# Minibinder interface with an MmyB-like ligand binding domain

The target is an MmyB-like transcription regulator ligand binding domain-containing protein.

Target sequence: MTSPDNEFLRSDRAGLEPSSAGLSVHPALRQLLDAFPRAAAFVLGPALDVLAANRIADALLAPFGDERSLPRILFTHPAARAVFVEWPFVVSATVHALRLNADRFPSEPTIAAVVAELSAGSAEFRSLWADAPASGLGRPYKVFAHPRVGRVELTYQTFGVEDAPGQQLLVGTAESLASQDAIDQLAALARA

Starting binder sequence: MRRRRFTAKEVIVAAFAEHLEKGGESREEEREIVEELLDIFSDADLERLAFMLGLEDYFRRRR

Predicted complex (target, then binder):
């Protein structure tokens, strides 16, 4: 235990809440999400919760109701295994990315909170978490079996958010004409 | 004649500002929004984002 660092940090903490900055999405970034009229675009926080999404991404996530924590969806939502194609790979990749963020942002309370919740409620999460290597997110969320539009295959990229470390922008575009038709249907559903 | 070459950031800002103008915002608001994006993403990521928005011609022709 290194006591001096703890005393110094405690005496300085009174005036700031640095973890709150990781939960807000910059207004310019919110506007950028709307610049993708035919792509699913969303911002993940350091705990892999969806902090902001464009219309298409919201429609893509609609099967999960109001839940926007990807780790919580994957381990607890009854629709997760049906919607996320190759669910075991998606779950493993998500746990590895959460491990990476926990290592990189050890003071981030949203990470600690979701890890504690899932550890208490899921033996599968405990097992995967204990053995998880720290690894970037990769592309685990690219294929969906959506109940309203069917199979959606995305090609997507991730972008780190420099002024809010731990946030990432994900932009998914259609892999095929059939997936583009599905994306266009999702956009129409979001307007309704 | 060729007073100076644009930096990668200057090209990206111009490309995003023109893209956002098509959305009907005022020029001043659009420029401020784009300038804030420079603090949000690295130069390499801004280029990738511009490519995904169909703005890659700005990088091939403008200097």
């Amino acid at each position: 235990m290194t006591s001096p660092d703890n005393e110094f940090l405690r005496s300085d903490r009174a005036g700031l809440e640095p973890s709150s900055a990781g939960l807000s999405v910059h207004p310019a970034l919110r506007q950028l999400l709307d610049a993708f009229p035919r792509a699913a675009a969303f911002v993940l926080g350091p705990a892999l919760d969806v902090l902001a999404a464009n219309r298409i991404a919201d429609a893509l996530l609609a099967p999960f109701g109001d839940e926007r924590s990807l780790p919580r969806i994957l381990f607890t939502h009854p629709a997760a295994r049906a919607v996320f194609v190759e669910w075991p790979f998606v779950v493993s990749a998500t746990v590895h990315a959460l491990r990476l963020n926990a290592d990189r942002f050890p003071s981030e309370p949203t990470i600690a909170a979701v890890v504690a919740e899932l550890s208490a409620g899921s033996a599968e999460f405990r097992s995967l978490w204990a053995d998880a290597p720290a690894s970037g997110l990769g592309r685990p969320y690219k294929v969906f079996a959506h109940p309203r539009v069917g199979r959606v295959e995305l090609t997507y990229q991730t972008f780190g958010v420099e002024d809010a470390p731990g946030q990432q922008l994900l932009v998914g575009t259609a892999e095929s004409l059939a997936s583009q038709d599905a994306i266009d249907q999702l956009a129409a559903l979001a307007r309704a | 004649m060729r007073r100076r070459r644009f930096t990668a950031k200057e090209v990206i800002v111009a490309a995003f500002a023109e893209h956002l103008e098509k959305g009907g915002e005022s020029r001043e608001e659009e420029r401020e929004i784009v300038e804030e994006l420079l603090d949000i993403f690295s130069d390499a990521d801004l280029e990738r984002l511009a490519f995904m928005l169909g703005l890659e011609d700005y990088f091939r022709r403008r200097r």

The site on the target has two adjoining parts. One is a helix with its flanking loops, from His26 to Pro37, which presents the nonpolar Ala28, Leu29, Leu32, Ala35 and Phe36 alongside the polar Gln31 and Asp34. The other is a strand surface that includes Gln157, Phe159, Leu169 and Val171, with a loop at Glu162.

The binder has 63 residues. At the start, its helices 1 and 2 lie against the target helix, the end of helix 2 meets the Glu162 loop, and helix 3 reaches both parts of the site.

All structures and outcomes here are computed predictions, and none has been measured. Each trial mutates the working design, meaning the best design so far, and is compared with it.

## Helix 3 and the target strands

Trial 1 makes M52I, and the binder is then predicted to grip the target more tightly than the starting design does. Binder Met52 lies against target Gln157, Phe159 and Val171. Isoleucine keeps Gln157 and Phe159 and exchanges Val171 for Phe36. On helix 1, binder Phe16 also reaches target Ala35, and binder His19 reaches target Asp34. A branched, less flexible side chain may fit better beside the target's aromatic rings. M52I is carried forward.

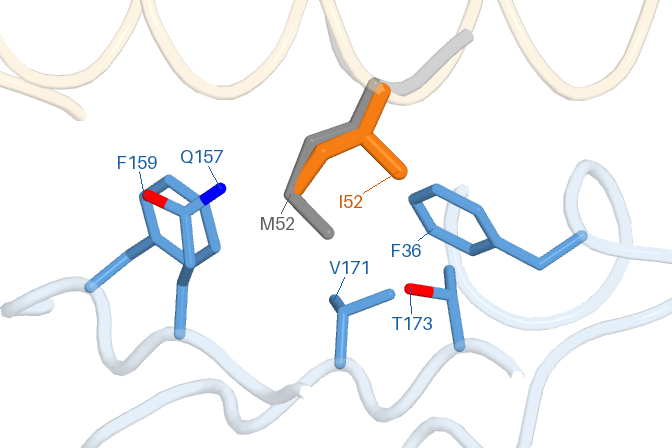
M52I, with the old side chain in gray, the new one in orange, and target Phe36, Gln157, Phe159, Val171 and Thr173 in blue. Only one of the repeated predictions is pictured each time, with dashes for its possible hydrogen bonds; the discussion ignores those that don't recur across predictions.

Trial 2 is D45L, which, if tested, is expected to come out far behind the working design. Binder Asp45, early in helix 3, rests against target Phe159. Leucine might seem a natural partner for that ring, but the variant cannot be placed reliably on the target, so its contacts offer no explanation. The position may need a small or polar side chain. Asp45 stays.

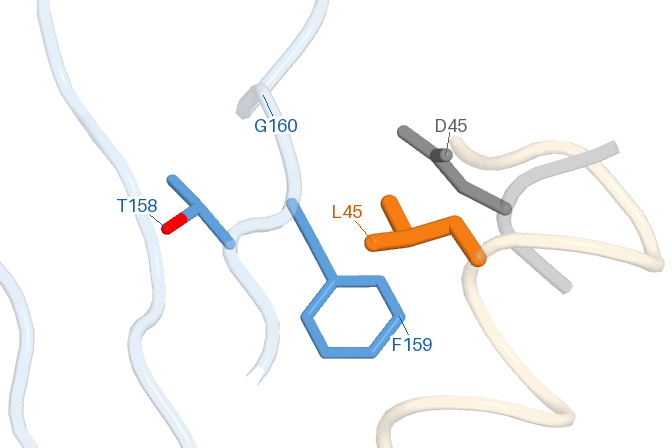
D45L laid onto the earlier design's pose, beside target Thr158, Phe159 and Gly160.

## Helices 1 and 2 along the target helix

Under H19F/L37F, in trial 3, predicted affinity goes down. Binder His19 on helix 1 touches target Asp34 and Ala35, while binder Leu37 on helix 2 touches target Ala28 and Leu32. The variant has no dependable binding geometry. Phenylalanine could be too bulky at 37 or a poor neighbour for an aspartate at 19, and the trial cannot separate these possibilities. Neither mutation is kept.

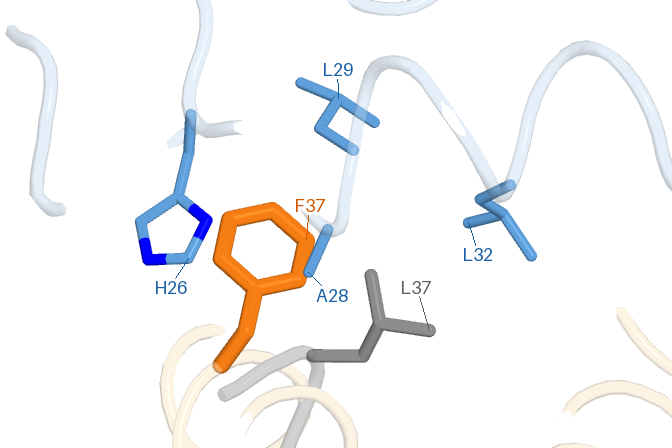
L37F with target His26, Ala28, Leu29 and Leu32.

Here is what E25F/I33L/D45S does in trial 4: it raises predicted affinity. In the binder's loop, Glu25 hydrogen-bonds to target Gln31, whereas Phe25 lays its ring against that residue. On helix 2, Ile33 touches target Ala28 and Gln31, and Leu33 shifts to Pro27 and Ala28. Ser45 only grazes target Phe159. Binder His19 gains a hydrogen bond to the backbone of target Gln31, and binder Phe16 loses target Ala35.

A better fit along the target helix is plausible, though no single mutation can take the credit. The tolerance of serine agrees with position 45 preferring something small or polar. All three mutations join the working design.

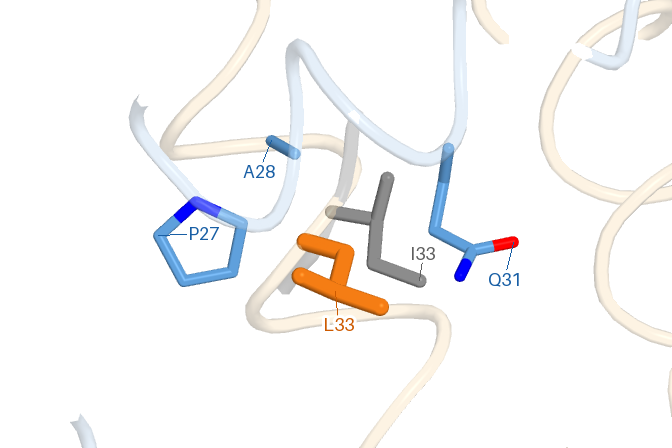
I33L with target Pro27, Ala28 and Gln31.

## The junction between helix and strands

The F41W mutation in trial 5 seems to hurt predicted binding badly. Binder Phe41, in the loop after helix 2, bridges the two parts of the site by touching target Leu29, Leu32, Phe159 and Leu169. With tryptophan, no convincing complex emerges. This hydrophobic recess probably lacks room for the larger ring system. The mutation is dropped.

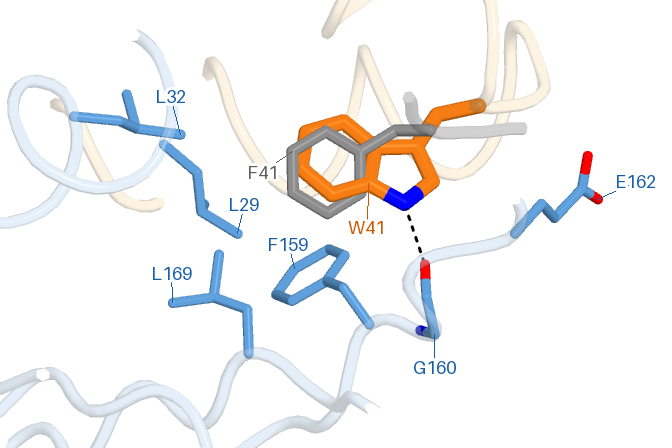
F41W among target Leu29, Leu32, Phe159, Gly160, Glu162 and Leu169.

Once I40Q is made in trial 6, the binder is predicted to hold the target far more loosely than the working design does. Binder Ile40, at the end of helix 2, contacts target His26, Leu29 and Asp163, and its backbone hydrogen-bonds to that of target Glu162. Glutamine keeps the backbone bond, lies against target Val161 and Asp163, and hydrogen-bonds to Asp163, but leaves His26 and Leu29.

Neighbouring contacts rearrange too. Binder Leu33 and Leu37 pick up target His26, and Leu37 takes over target Leu29 from binder Phe41. Leu33 loses target Ala28, and binder His19 loses its bond to target Gln31. The new hydrogen bonds apparently do not repay the disturbed nonpolar packing, so Ile40 stays.

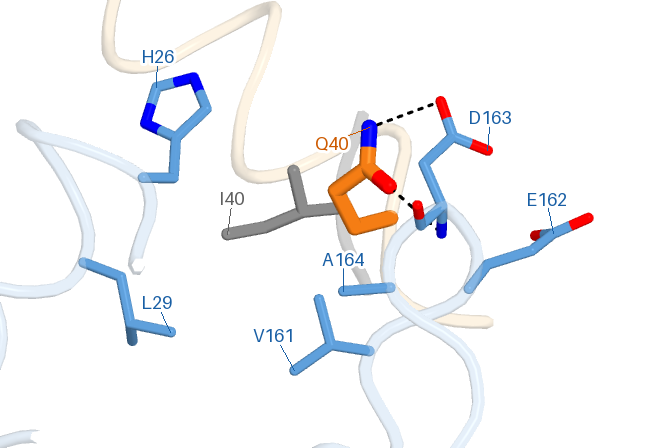
I40Q with target His26, Leu29 and Val161 through Ala164.

Trial 7 is R48L/L49E, which is expected to fall well behind the working design if tested. On helix 3, Arg48 hydrogen-bonds to target Gln157 and the backbone of Thr158 while lying along Gln157 and Phe159. Binder Leu49 touches target Leu32 and Phe159. The variant finds no settled position on the target. Leucine cannot make arginine's side-chain hydrogen bonds, and glutamate brings a charge to a nonpolar surface, so either could be responsible. Both are discarded.

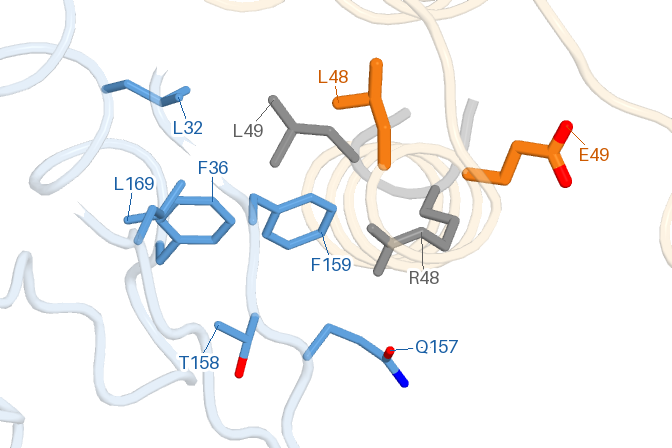
R48L/L49E with target Leu32, Phe36, Gln157, Thr158, Phe159 and Leu169.

## The polar edge at target Gln31 and Asp34

Under L20Q, in trial 8, computed affinity falls. Binder Leu20 on helix 1 sits against target Gln31, which glutamine hardly reaches. Binder Phe16 also loses target Leu32, and binder His19 loses its bond to the Gln31 backbone. Although its partner is polar, leucine may help seat this whole stretch of helix 1. Leu20 is retained.

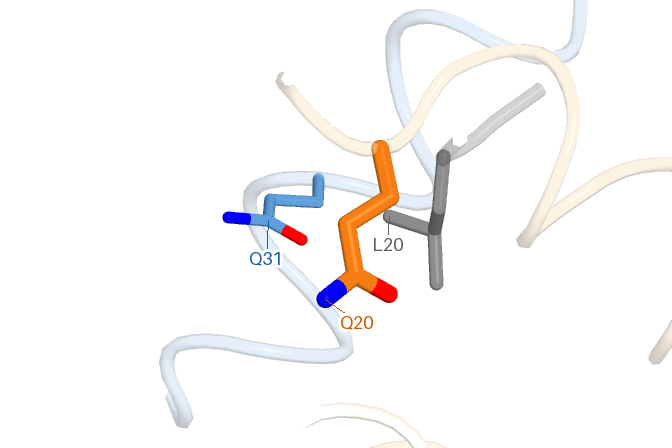
L20Q beside target Gln31.

G23K, in trial 9, has this effect: it raises modelled affinity. Binder Gly23 on helix 1 makes no lasting contact with the target. Lysine reaches across to hydrogen-bond with target Gln31 and form a salt bridge with Asp34, and binder Phe41 picks up target Gly160. The likely benefit is that a long, positive side chain complements this polar edge without displacing an existing contact. G23K is carried forward.

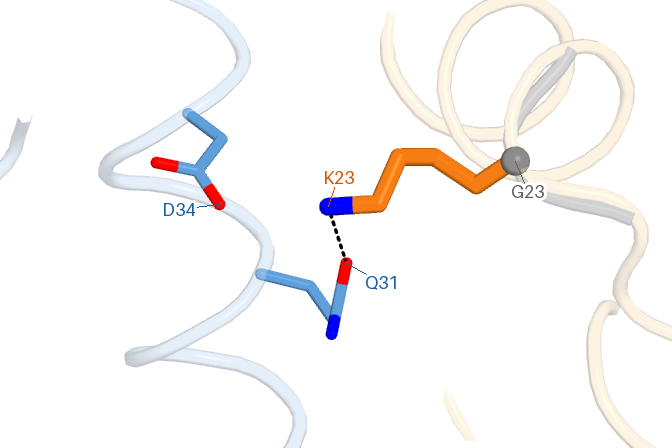
G23K with target Gln31 and Asp34.

## The hydrophobic centre

The D39S/F41L pair in trial 10 seems to help predicted binding. Position 39 on helix 2 only brushes target Glu162 as either aspartate or serine, though serine removes a possible charge repulsion. Binder Phe41 contacts target Leu29, Leu32, Phe159, Gly160 and Leu169, whereas Leu41 just skims Leu32, Gly160 and Leu169.

Elsewhere, binder Glu36 settles against target Ala28 and hydrogen-bonds to its backbone, while binder Leu37 loses Ala28. Binder Leu49 gains target Leu169. A smaller residue at 41 may let its neighbours sit better, which would fit the tryptophan result, but its effect is not isolated. Both mutations are kept.

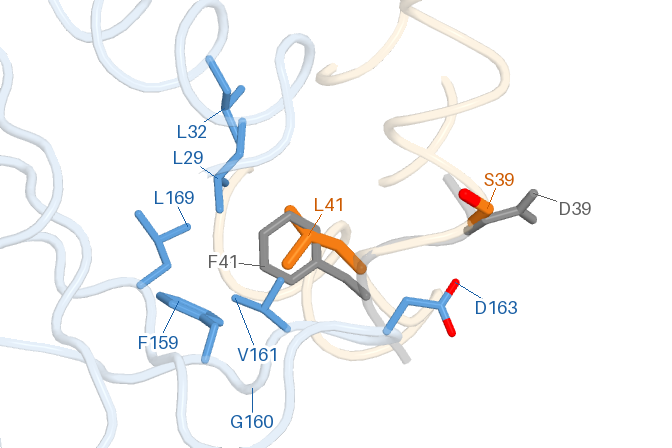
D39S/F41L with target Leu29, Leu32, Phe159, Gly160, Val161, Asp163 and Leu169.

With L20E/L37K/L49P in place, in trial 11, the binder is predicted to grip far more loosely than the working design does. Binder Leu20 touches target Gln31, Leu37 touches target Leu32, and Leu49 touches target Phe159, Leu169 and Val171. Their replacements leave no trustworthy bound arrangement. Charges now occupy packing positions and proline is likely to distort helix 3, so there are several possible causes. None of the mutations is kept.

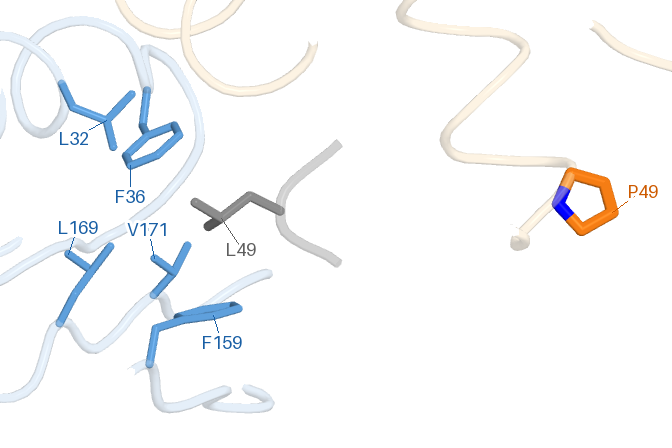
L49P laid onto the earlier design's pose, with target Leu32, Phe36, Phe159, Leu169 and Val171.

Trial 12 is L38I/A44E/L49I, which, if tested, is expected to come out ahead of the working design. Positions 38 on helix 2 and 44 on helix 3 have no persistent target contact before or after. At 49, isoleucine keeps target Phe159 and trades Leu169 and Val171 for Phe36. Binder Leu37 regains target Ala28. Packing against the aromatic pair may help, as suggested for Ile52, but the other mutations could act through the binder's own fold. All three are carried forward.

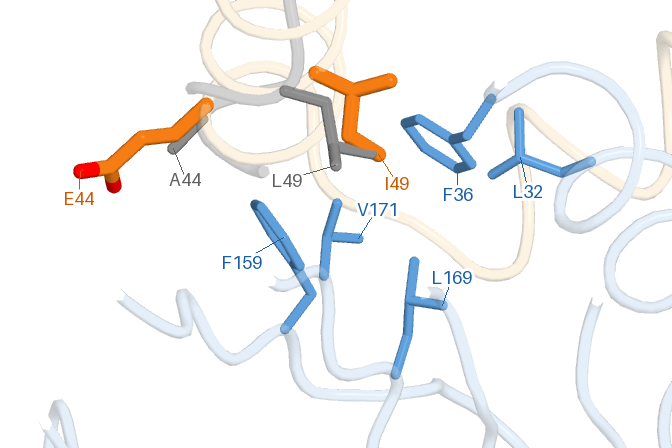
A44E/L49I with target Leu32, Phe36, Phe159, Leu169 and Val171.

## Helices 1 and 3 on the flanks of the site

Under R2K/L53M, in trial 13, predicted affinity holds about steady. Neither arginine nor lysine at binder position 2 engages the target consistently. On helix 3, Leu53 touches target Phe36, and methionine adds Ala35. Meanwhile, binder Glu36 loses a hydrogen bond to target His26. Both mutations preserve the character of the side chain, which may explain the flat result. The working design is unchanged.

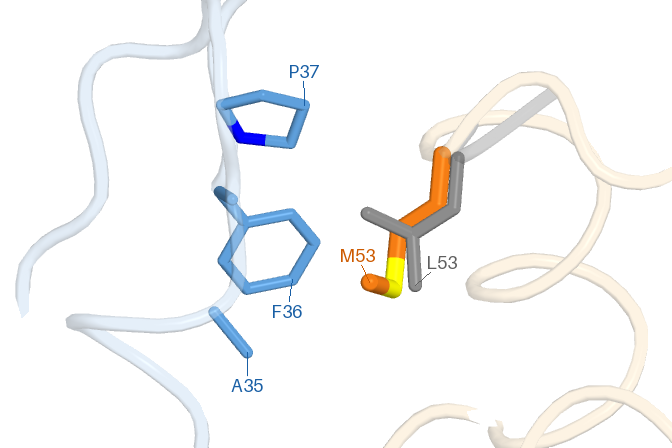
L53M with target Ala35, Phe36 and Pro37.

Here is what L20Y does in trial 14: it sharply lowers predicted affinity. Where binder Leu20 rests on target Gln31, tyrosine makes only glancing contact with Gln31 and Leu32. Binder Phe16 loses target Ala28 and Gln31, and binder His19 again loses its bond to the Gln31 backbone. Farther away, binder Ile40 gains target Asp163 and binder Leu53 gains target Ala35. Taken with L20Q, this suggests that helix 1 depends on both the size and the nonpolar character of Leu20, which stays.

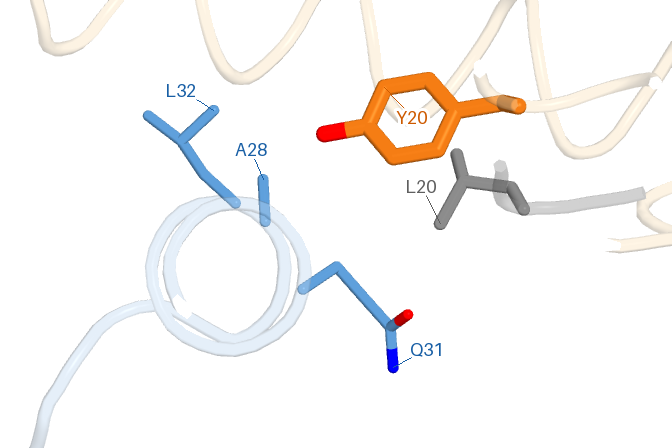
L20Y with target Ala28, Gln31 and Leu32.

L53M alone, in trial 15, seems to do little or nothing to predicted binding. Methionine again adds target Ala35 to leucine's contact with Phe36, and this time binder Arg48 loses its bond to the backbone of target Thr158. Either hydrophobic residue appears to serve here. The working design keeps Leu53.

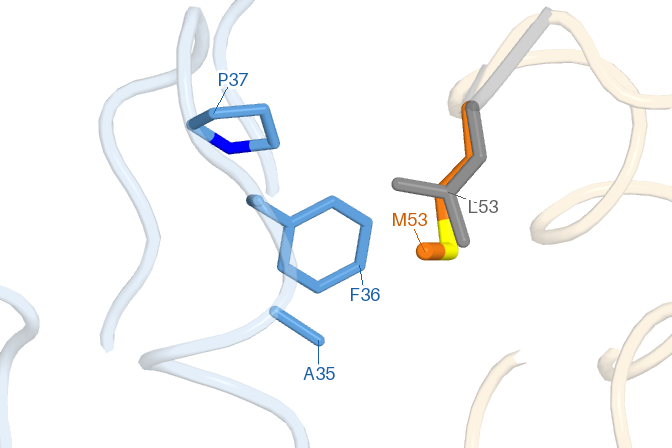
L53M beside target Ala35, Phe36 and Pro37.

Once F16I/R48K/I49V is made in trial 16, the binder's predicted grip is far looser than the working design's. Binder Phe16 covers target Ala28, Gln31 and Leu32, but isoleucine reaches only Leu32. Binder Lys48 keeps target Phe159 without arginine's hydrogen bonds to Gln157 and Thr158. Binder Val49 keeps target Phe159 and exchanges Phe36 for Leu32.

Binder His19 and Glu36 also lose their bonds to the target backbone, and binder Leu33 loses target Pro27, although binder Ile40 gains target Asp163. The smaller side chains probably weaken both sides of the interface, in unknown shares. The mutations are dropped.

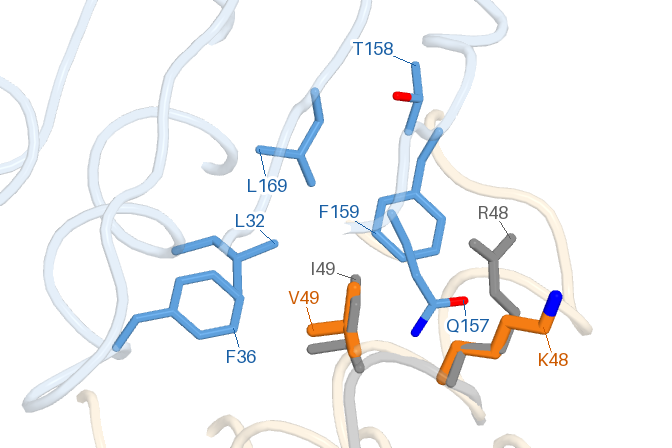
R48K/I49V with target Leu32, Phe36, Gln157, Thr158, Phe159 and Leu169.

## The whole interface

The best design is the one from trial 12, which carries G23K/E25F/I33L/L38I/D39S/F41L/A44E/D45S/L49I/M52I. It is predicted to bind far better than the starting design, and its interface is modelled with confidence.

Final binder sequence: MRRRRFTAKEVIVAAFAEHLEKKGFSREEERELVEELISILSDESLERIAFILGLEDYFRRRR

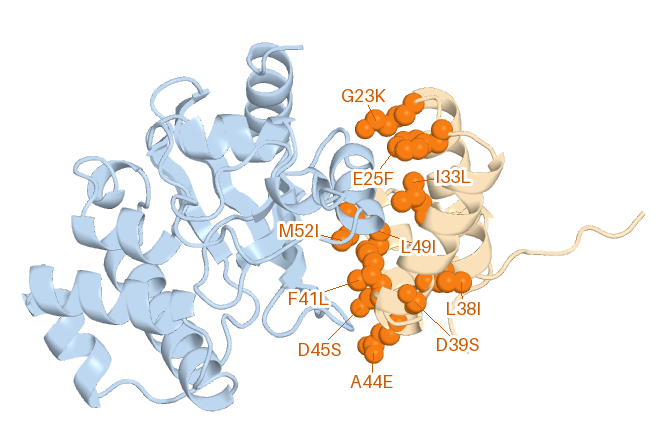
The final complex, with the target in pale blue, the binder in pale orange, and side chains that differ from the start as orange spheres.

Along the target helix, the predictions favor nonpolar packing from binder Phe16, Leu20, Phe25, Leu33 and Leu37. They also favor polar partners at the edge: Lys23 for target Gln31 and Asp34, His19 for the backbone of target Gln31, and Glu36 for target His26 and the Ala28 backbone. At the junction, the preferred binder residues are a hydrophobic Ile40, whose backbone pairs with that of target Glu162, and a moderately sized nonpolar residue at 41.

Around target Phe36 and Phe159, the predictions favor branched hydrophobic residues at binder positions 49 and 52, leucine or methionine at 53, and a small polar residue at 45. Binder Arg48 supplies the hydrogen bonds to the target strand. Single mutations support the choices at 20, 23, 40, 52 and 53 and the limits at 41 and 45, while the rest depend on combined mutations or modelled contacts.

In the binder, the predictions argue against tryptophan at 41, leucine at 45, glutamine at 20 or 40, and tyrosine at 20. Less directly, they disfavor charges at the packing positions 20, 37 and 49, proline in helix 3, phenylalanines at 19 and 37 together, and shrinking 16, 48 and 49 at once.